# Nanobody changes at the surface of a Mesorhizobium nucleotidyltransferase domain

The target is a nucleotidyltransferase domain-containing protein from Mesorhizobium sp., possibly just one domain of it. The site centers on a helical stretch and the loop and strand that follow.

Target sequence: MKSRSLLQAAGVFEMIFACRVAGICSDWYVFGSVARGAQLPSDIDILCIVQKPGDVSAVYRASEVHLLRAPIHLRILSVENEASLNFIKRCSAVPLL

Starting nanobody (VHH): QVQLQESGGGLVQAGGSLRLSCAASGTIFRLSAMGWYRQAPGKERELVAGISSSGITYYADSVKSRFTISRDNAKNTVYLQMNSLKPEDTAVYYCAAYLRRGTATRYWGQGTQVTVSS

Co-folded model of the target and the binder:
Amino acid sequence: MKSRSLLQAAGVFEMIFACRVAGICSDWYVFGSVARGAQLPSDIDILCIVQKPGDVSAVYRASEVHLLRAPIHLRILSVENEASLNFIKRCSAVPLL
Amino acid sequence: QVQLQESGGGLVQAGGSLRLSCAASGTIFRLSAMGWYRQAPGKERELVAGISSSGITYYADSVKSRFTISRDNAKNTVYLQMNSLKPEDTAVYYCAAYLRRGTATRYWGQGTQVTVSS
């Protein structure tokens, strides 16, 4: 995927690292036009799946300053919400690990 | 709905210091992440420093250890202390507020010129 350098320049991996340092159990994906290989996207669509529903606000707090770097559209779901919504499959989301 | 006014720019010799201030009007300042961006002629605007609504900071590598961002929620003001200034720091500096509620919205100030002479 050629979008890795775009995501690195936008600070996405720094955002993910900040959440993990904060102790938040989470899995991360890209979706939308960047996942489809867009070179000049207007937005970067990122999905975060948290193990504990209470961690949704914790992800927001840890990620908020990193959202200043680029037009990141961050969607945060719990594992339970994802099991119900099947968002990963529906949106063809790609793991960032 | 949010109005931002920068101040504190000017001409300074290399090695000097300046403190930029950004006063925010409106009631949502405490919910906002705040950033200082700069734009030199012919270059893209870049984030220099950011501070979250809870006080977590970010700095671009080019300014780490030299610049300090802070916020005073009682005064609805964000500051950028710029030390050890270099000619490469010459730019128009913009304050911005980012509110992630409903439609994520970014509000910009008008900018303040910082010129660092050698």

All structures and all shifts in binding are computed, and none is confirmed by measurement. Numbering is sequential along each chain. Changes are always in the binder, and each mutant is compared with the baseline, the best design up to that point.

## I56Y

I56 in CDR2 lies loosely against target R61, A62 and V65. Tyrosine is strongly disfavored by the calculation. No reliable pose emerges, perhaps because the ring is too large beside the helix.

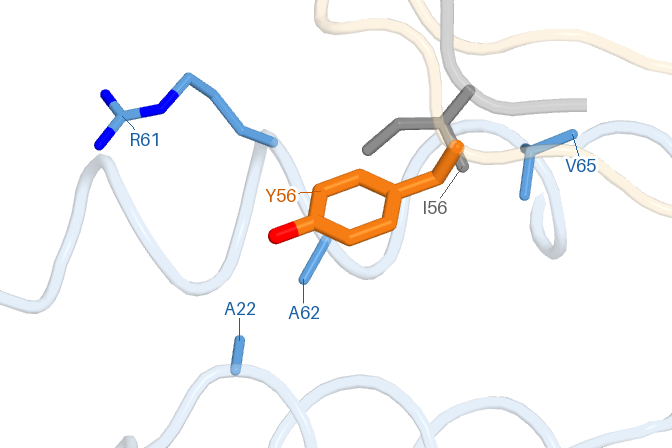
I56Y near target R61, A62 and V65, with the old side chain gray, the new one orange and target residues blue. These views use one predicted model apiece and draw its polar contacts as dashes; only those that persist from model to model count as bonds in the text.

## S53W

S53 in CDR2 hydrogen-bonds to target E64 through both backbone and side chain. With tryptophan, the modelled interface deteriorates sharply. The pose becomes uncertain, plausibly because a bulky indole replaces a hydroxyl suited to the carboxylate.

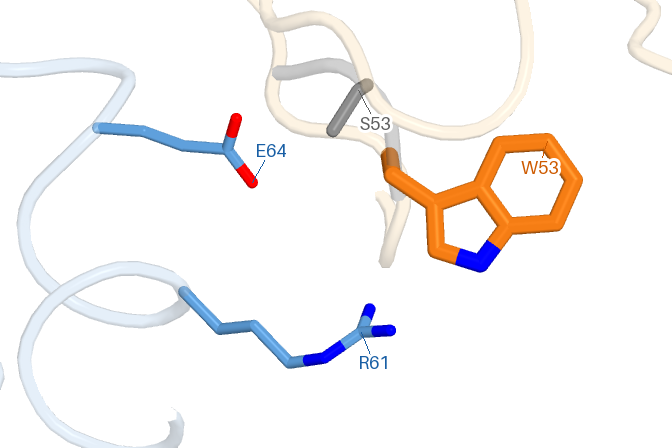
S53W beside target R61 and E64.

## S52D and I56L

In CDR2, S52 rests against target E64, while I56 grazes the helix. The pair is heavily disfavored. No dependable pose results; repulsion between aspartate and E64 is a possible cause, though neither change is tested alone.

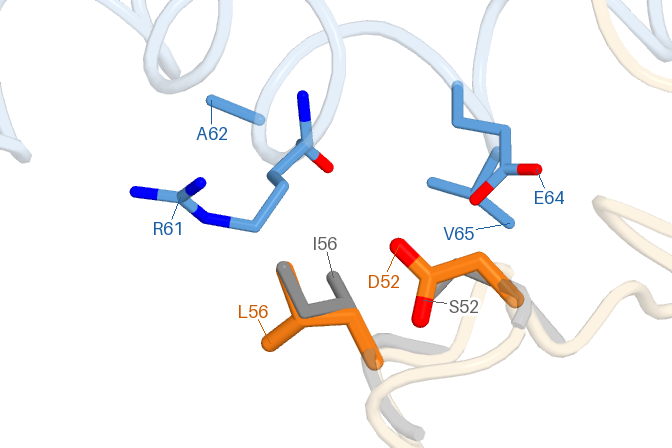
S52D and I56L, overlaid on the baseline pose, near target R61, A62, E64 and V65.

## R100G, T105Q and R106H

In CDR3, R100 lies against target Y60, T105 has no consistent partner, and R106 hydrogen-bonds to the backbone of target L67 and L68. The modelled interface deteriorates severely. The binder is no longer placed reliably, possibly because two contacting arginines go at once.

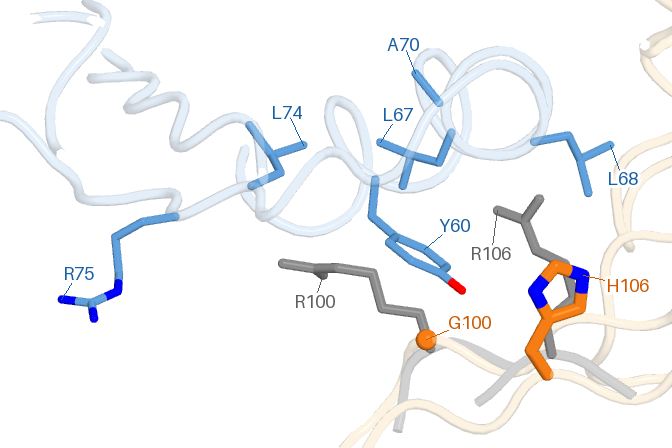
R100G and R106H, overlaid on the baseline pose, near target Y60, L67, L68 and A70.

## I51V and Y98K

I51 in CDR2 brushes target V65 and L68, and Y98 in CDR3 sits against L67 and L68. The calculation favors this mutant, which becomes the baseline. Both new residues keep those contacts, and binder R101 replaces R100 against target Y60. Lysine's aliphatic stem can evidently cover the leucines, but the contacts do not clearly explain the gain.

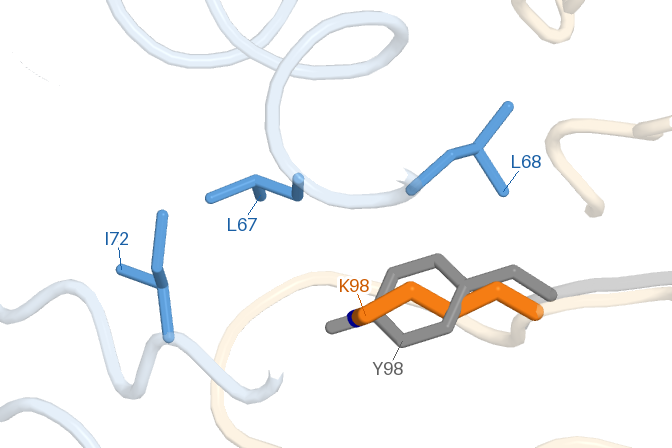
Y98K beside target L67, L68 and I72.

## V51I, R100F and R101G

V51 grazes target V65 and L68. R100 only skims target Y60, whereas R101 lies against it and makes a backbone hydrogen bond to it. The combination is disfavored. F100 gains contact with Y60, G101 largely withdraws, and I51 behaves like valine. The ring may not repay the lost contacts, but no single change can be blamed.

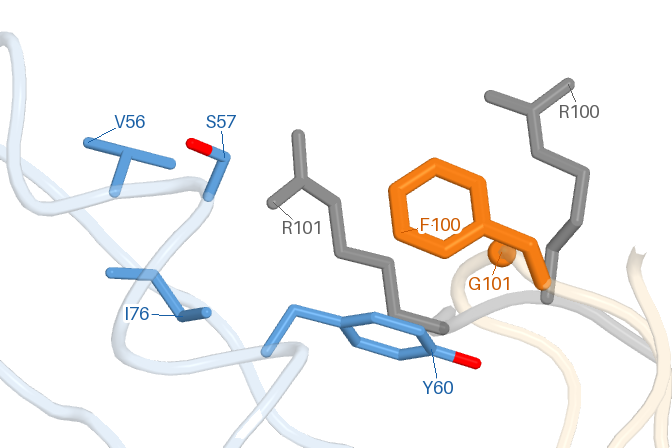
R100F and R101G near target V56, S57, Y60 and I76.

## M34Y, R101G and R106H

M34 in CDR1 brushes target L68, R101 engages Y60, and R106 hydrogen-bonds to the backbone of L67, L68 and A70. The modelled interface improves, and all three changes are carried forward.

Y34 and G101 make only light contact, and binder Y58 loses its packing against target R69. H106 keeps the bond to L68, while binder K98 gains bonds to the backbone of target L67, A70 and I72. The shorter histidine may make room for lysine's amine among the carbonyls at the helix end, though the three changes share the credit.

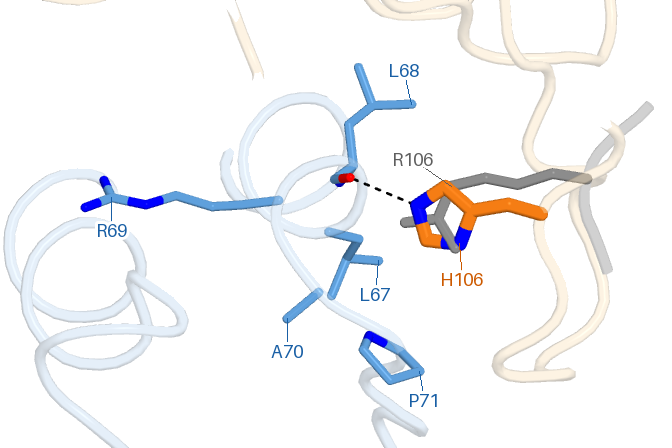
R106H beside target L67, L68, R69, A70 and P71.

## G35D and R100S

G35, at the end of CDR1, lies just within reach of target L68, and R100 skims Y60. This mutant is strongly disfavored by the calculation. It has no reliable pose, perhaps because aspartate brings bulk and charge next to the leucine.

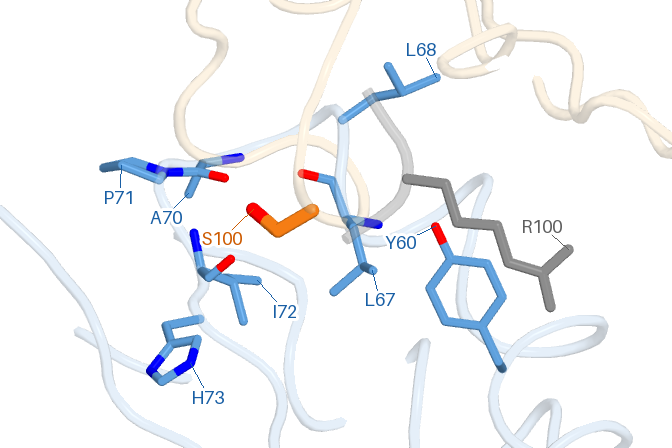
R100S, overlaid on the baseline pose, with target Y60, L67, L68 and A70 to H73.

## A104V

A104 in CDR3 nestles against target D43 and P71. Valine makes the modelled interface deteriorate greatly. V104 has no steady partner, and binder K98 loses its bonds to target L67 and A70. The branched side chain probably does not fit where the methyl does, displacing the loop.

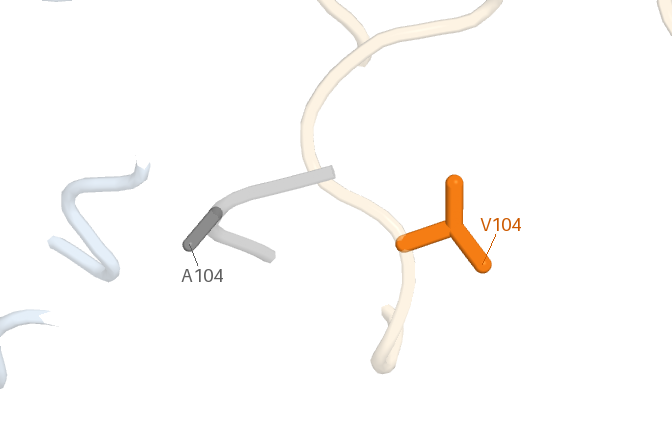
A104V, with the previous binder overlaid on the new pose and no target residue close enough to be drawn.

## G35S

G35, in marginal contact with target L68, now changes alone. Serine is heavily disfavored. The pose is unresolved, suggesting that even a small side chain crowds this spot or disturbs the binder's local structure.

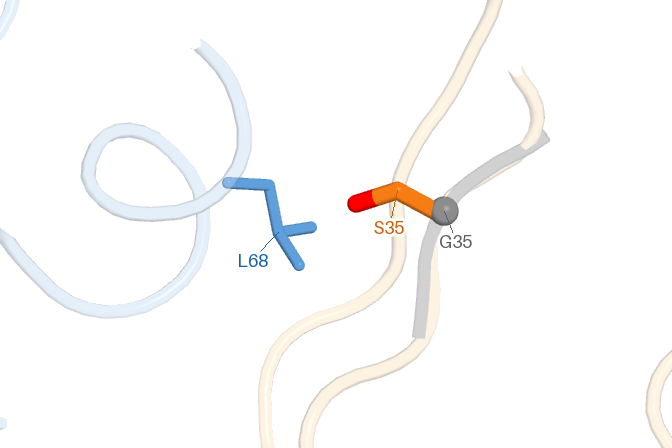
G35S, overlaid on the baseline pose, beside target L68.

## T57Y

T57 in CDR2 grazes target V65. The calculation is essentially indifferent to tyrosine, and the baseline stands. Y57 is just as peripheral. Binder S32 and I56 gain contact with target E64 and V65 respectively, while S52 loses both contacts and S53 loses its backbone bond to E64. These shifts may cancel out.

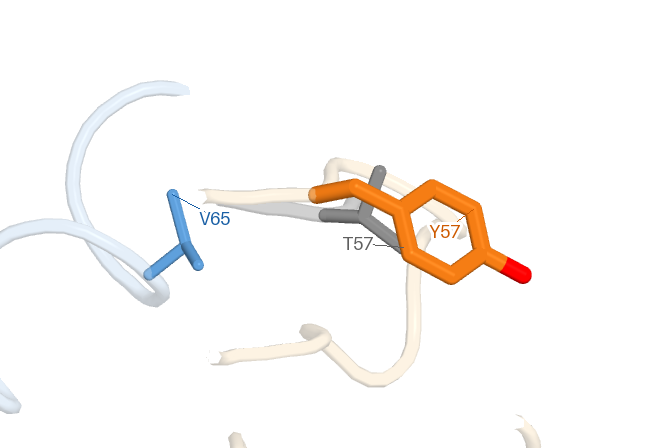
T57Y near target V65.

## G35A and G102M

G35 borders target L68, and G102 in CDR3 brushes target H73. The modelled interface deteriorates drastically. No trustworthy pose remains. This fits the other substitutions at position 35, although methionine could also obstruct the approach to the target strand.

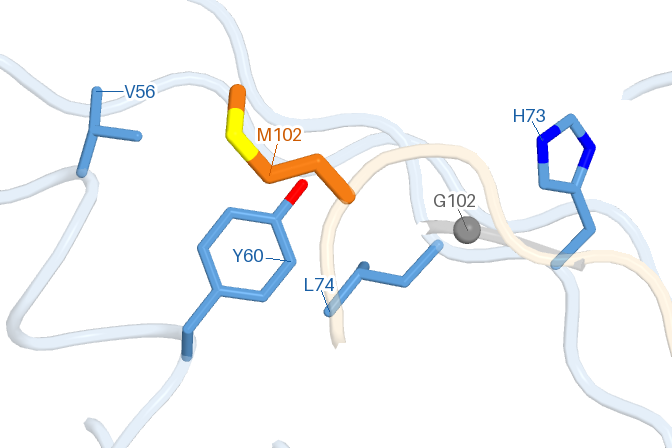
G102M near target V56, Y60, H73 and L74.

## S53T

S53 holds target E64 with two kinds of hydrogen bond, backbone and side chain. Threonine is favored by the calculation and joins the baseline. T53 keeps both and also packs against E64, while binder S52 loses contact with target V65. The added methyl likely supplies packing without sacrificing the hydroxyl.

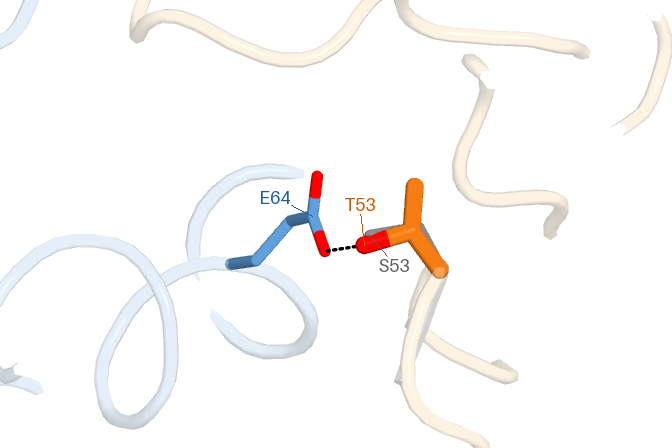
S53T beside target E64.

## H106M

H106 hydrogen-bonds to the backbone of target L68 and rests on A70. With methionine, the modelled interface deteriorates markedly. M106 only grazes L68. Binder K98 loses its L68 packing and A70 bond, and A104 leaves target D43, although Y58 regains packing on R69. Unlike histidine or arginine, methionine has no side-chain donor, which may loosen this whole network.

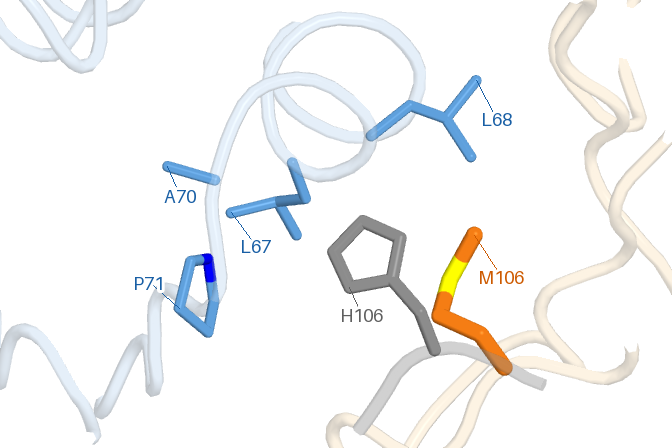
H106M beside target L67, L68, A70 and P71.

## T53S and K98Y

T53 grips target E64, while K98 covers L67 and L68 and bonds to the backbone of L67, A70 and I72. Restoring both starting residues is strongly disfavored. No reliable pose is found. Because the earlier baseline holds its pose with S53, K98Y is the likelier cause. Tyrosine is accommodated in the starting design, but here it probably cannot replace lysine's hydrogen bonds.

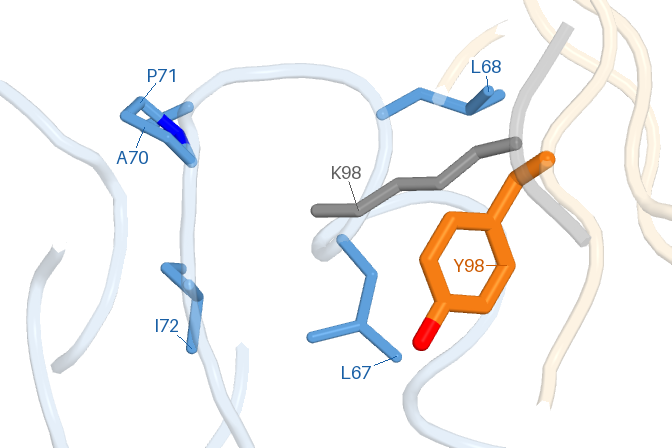
K98Y near target L67, L68, A70, P71 and I72.

## Y34H, Y58H and G101K

Y34 brushes target L68, and Y58 in CDR2 rests on V65 and hydrogen-bonds to R69. G101 now makes a backbone bond to target Y60. The calculation disfavors the trio by a wide margin.

H34 stays peripheral, H58 keeps only V65, and K101 trades the bond for packing on Y60. Binder R100 gains target E64, but K98 loses packing on L68, H106 loses A70, and G102 loses a backbone pairing with L74. The missing hydrogen bonds may explain the decline, though no change is isolated.

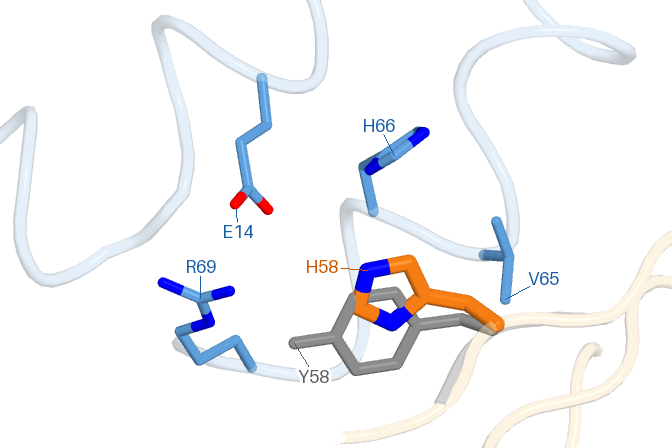
Y58H near target E14, V65, H66 and R69.

## Y34W and G101R

Y34 lightly contacts target L68, and the G101 backbone bonds to Y60. The modelled interface deteriorates substantially. W34 remains marginal and R101 merely skims Y60. Binder T53 loses its packing on target E64, while S32 and Y37 gain contact with E64 and L68 respectively. Arginine holds Y60 in an earlier baseline, so its effect may depend on the surrounding loop, or tryptophan may be responsible.

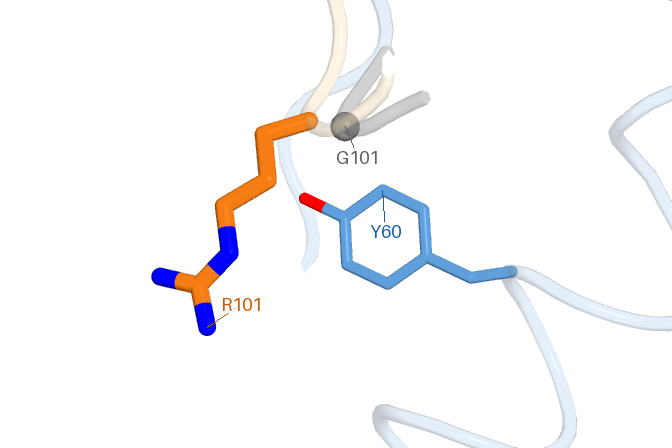
G101R beside target Y60.

## The resulting design

The best design is the S53T mutant, which also carries M34Y, I51V, Y98K, R101G and R106H. The calculation strongly favors it over the start, and its interface is predicted with confidence.

Final sequence: QVQLQESGGGLVQAGGSLRLSCAASGTIFRLSAYGWYRQAPGKERELVAGVSTSGITYYADSVKSRFTISRDNAKNTVYLQMNSLKPEDTAVYYCAAKLRGGTATHYWGQGTQVTVSS

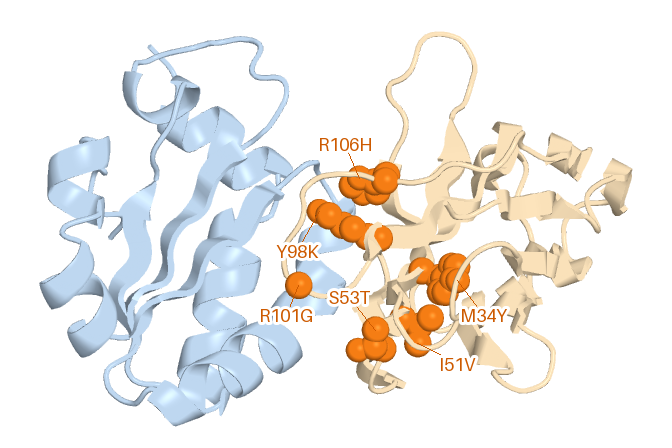
The final complex, with the target pale blue, the binder pale orange and side chains that differ from the start as orange spheres.

## What the predictions favor

At the end of the target helix, the predictions favor side chains that donate hydrogen bonds to the backbone. Binder K98 reaches target L67, A70 and I72, and H106 and framework Y37 reach L68. Binder A33, L47 and the K98 stem pack around that leucine.

Along the helix, target E64 suits a small hydroxyl-bearing residue at binder position 53, preferably threonine, with S52 alongside. Binder I56 rests on target R61, and Y58 offers a ring to V65 and a hydrogen bond to R69. The CDR3 tip is small in the favored design: G101 and G102 bond through their backbones to target Y60 and L74, and A104 fits against D43, P71 and H73.

The predictions argue against replacing G35, placing large aromatics at 53 or 56, enlarging A104, or removing the donor at 106. With less certainty, they also discourage acid at 52 and long side chains at 101 or 102.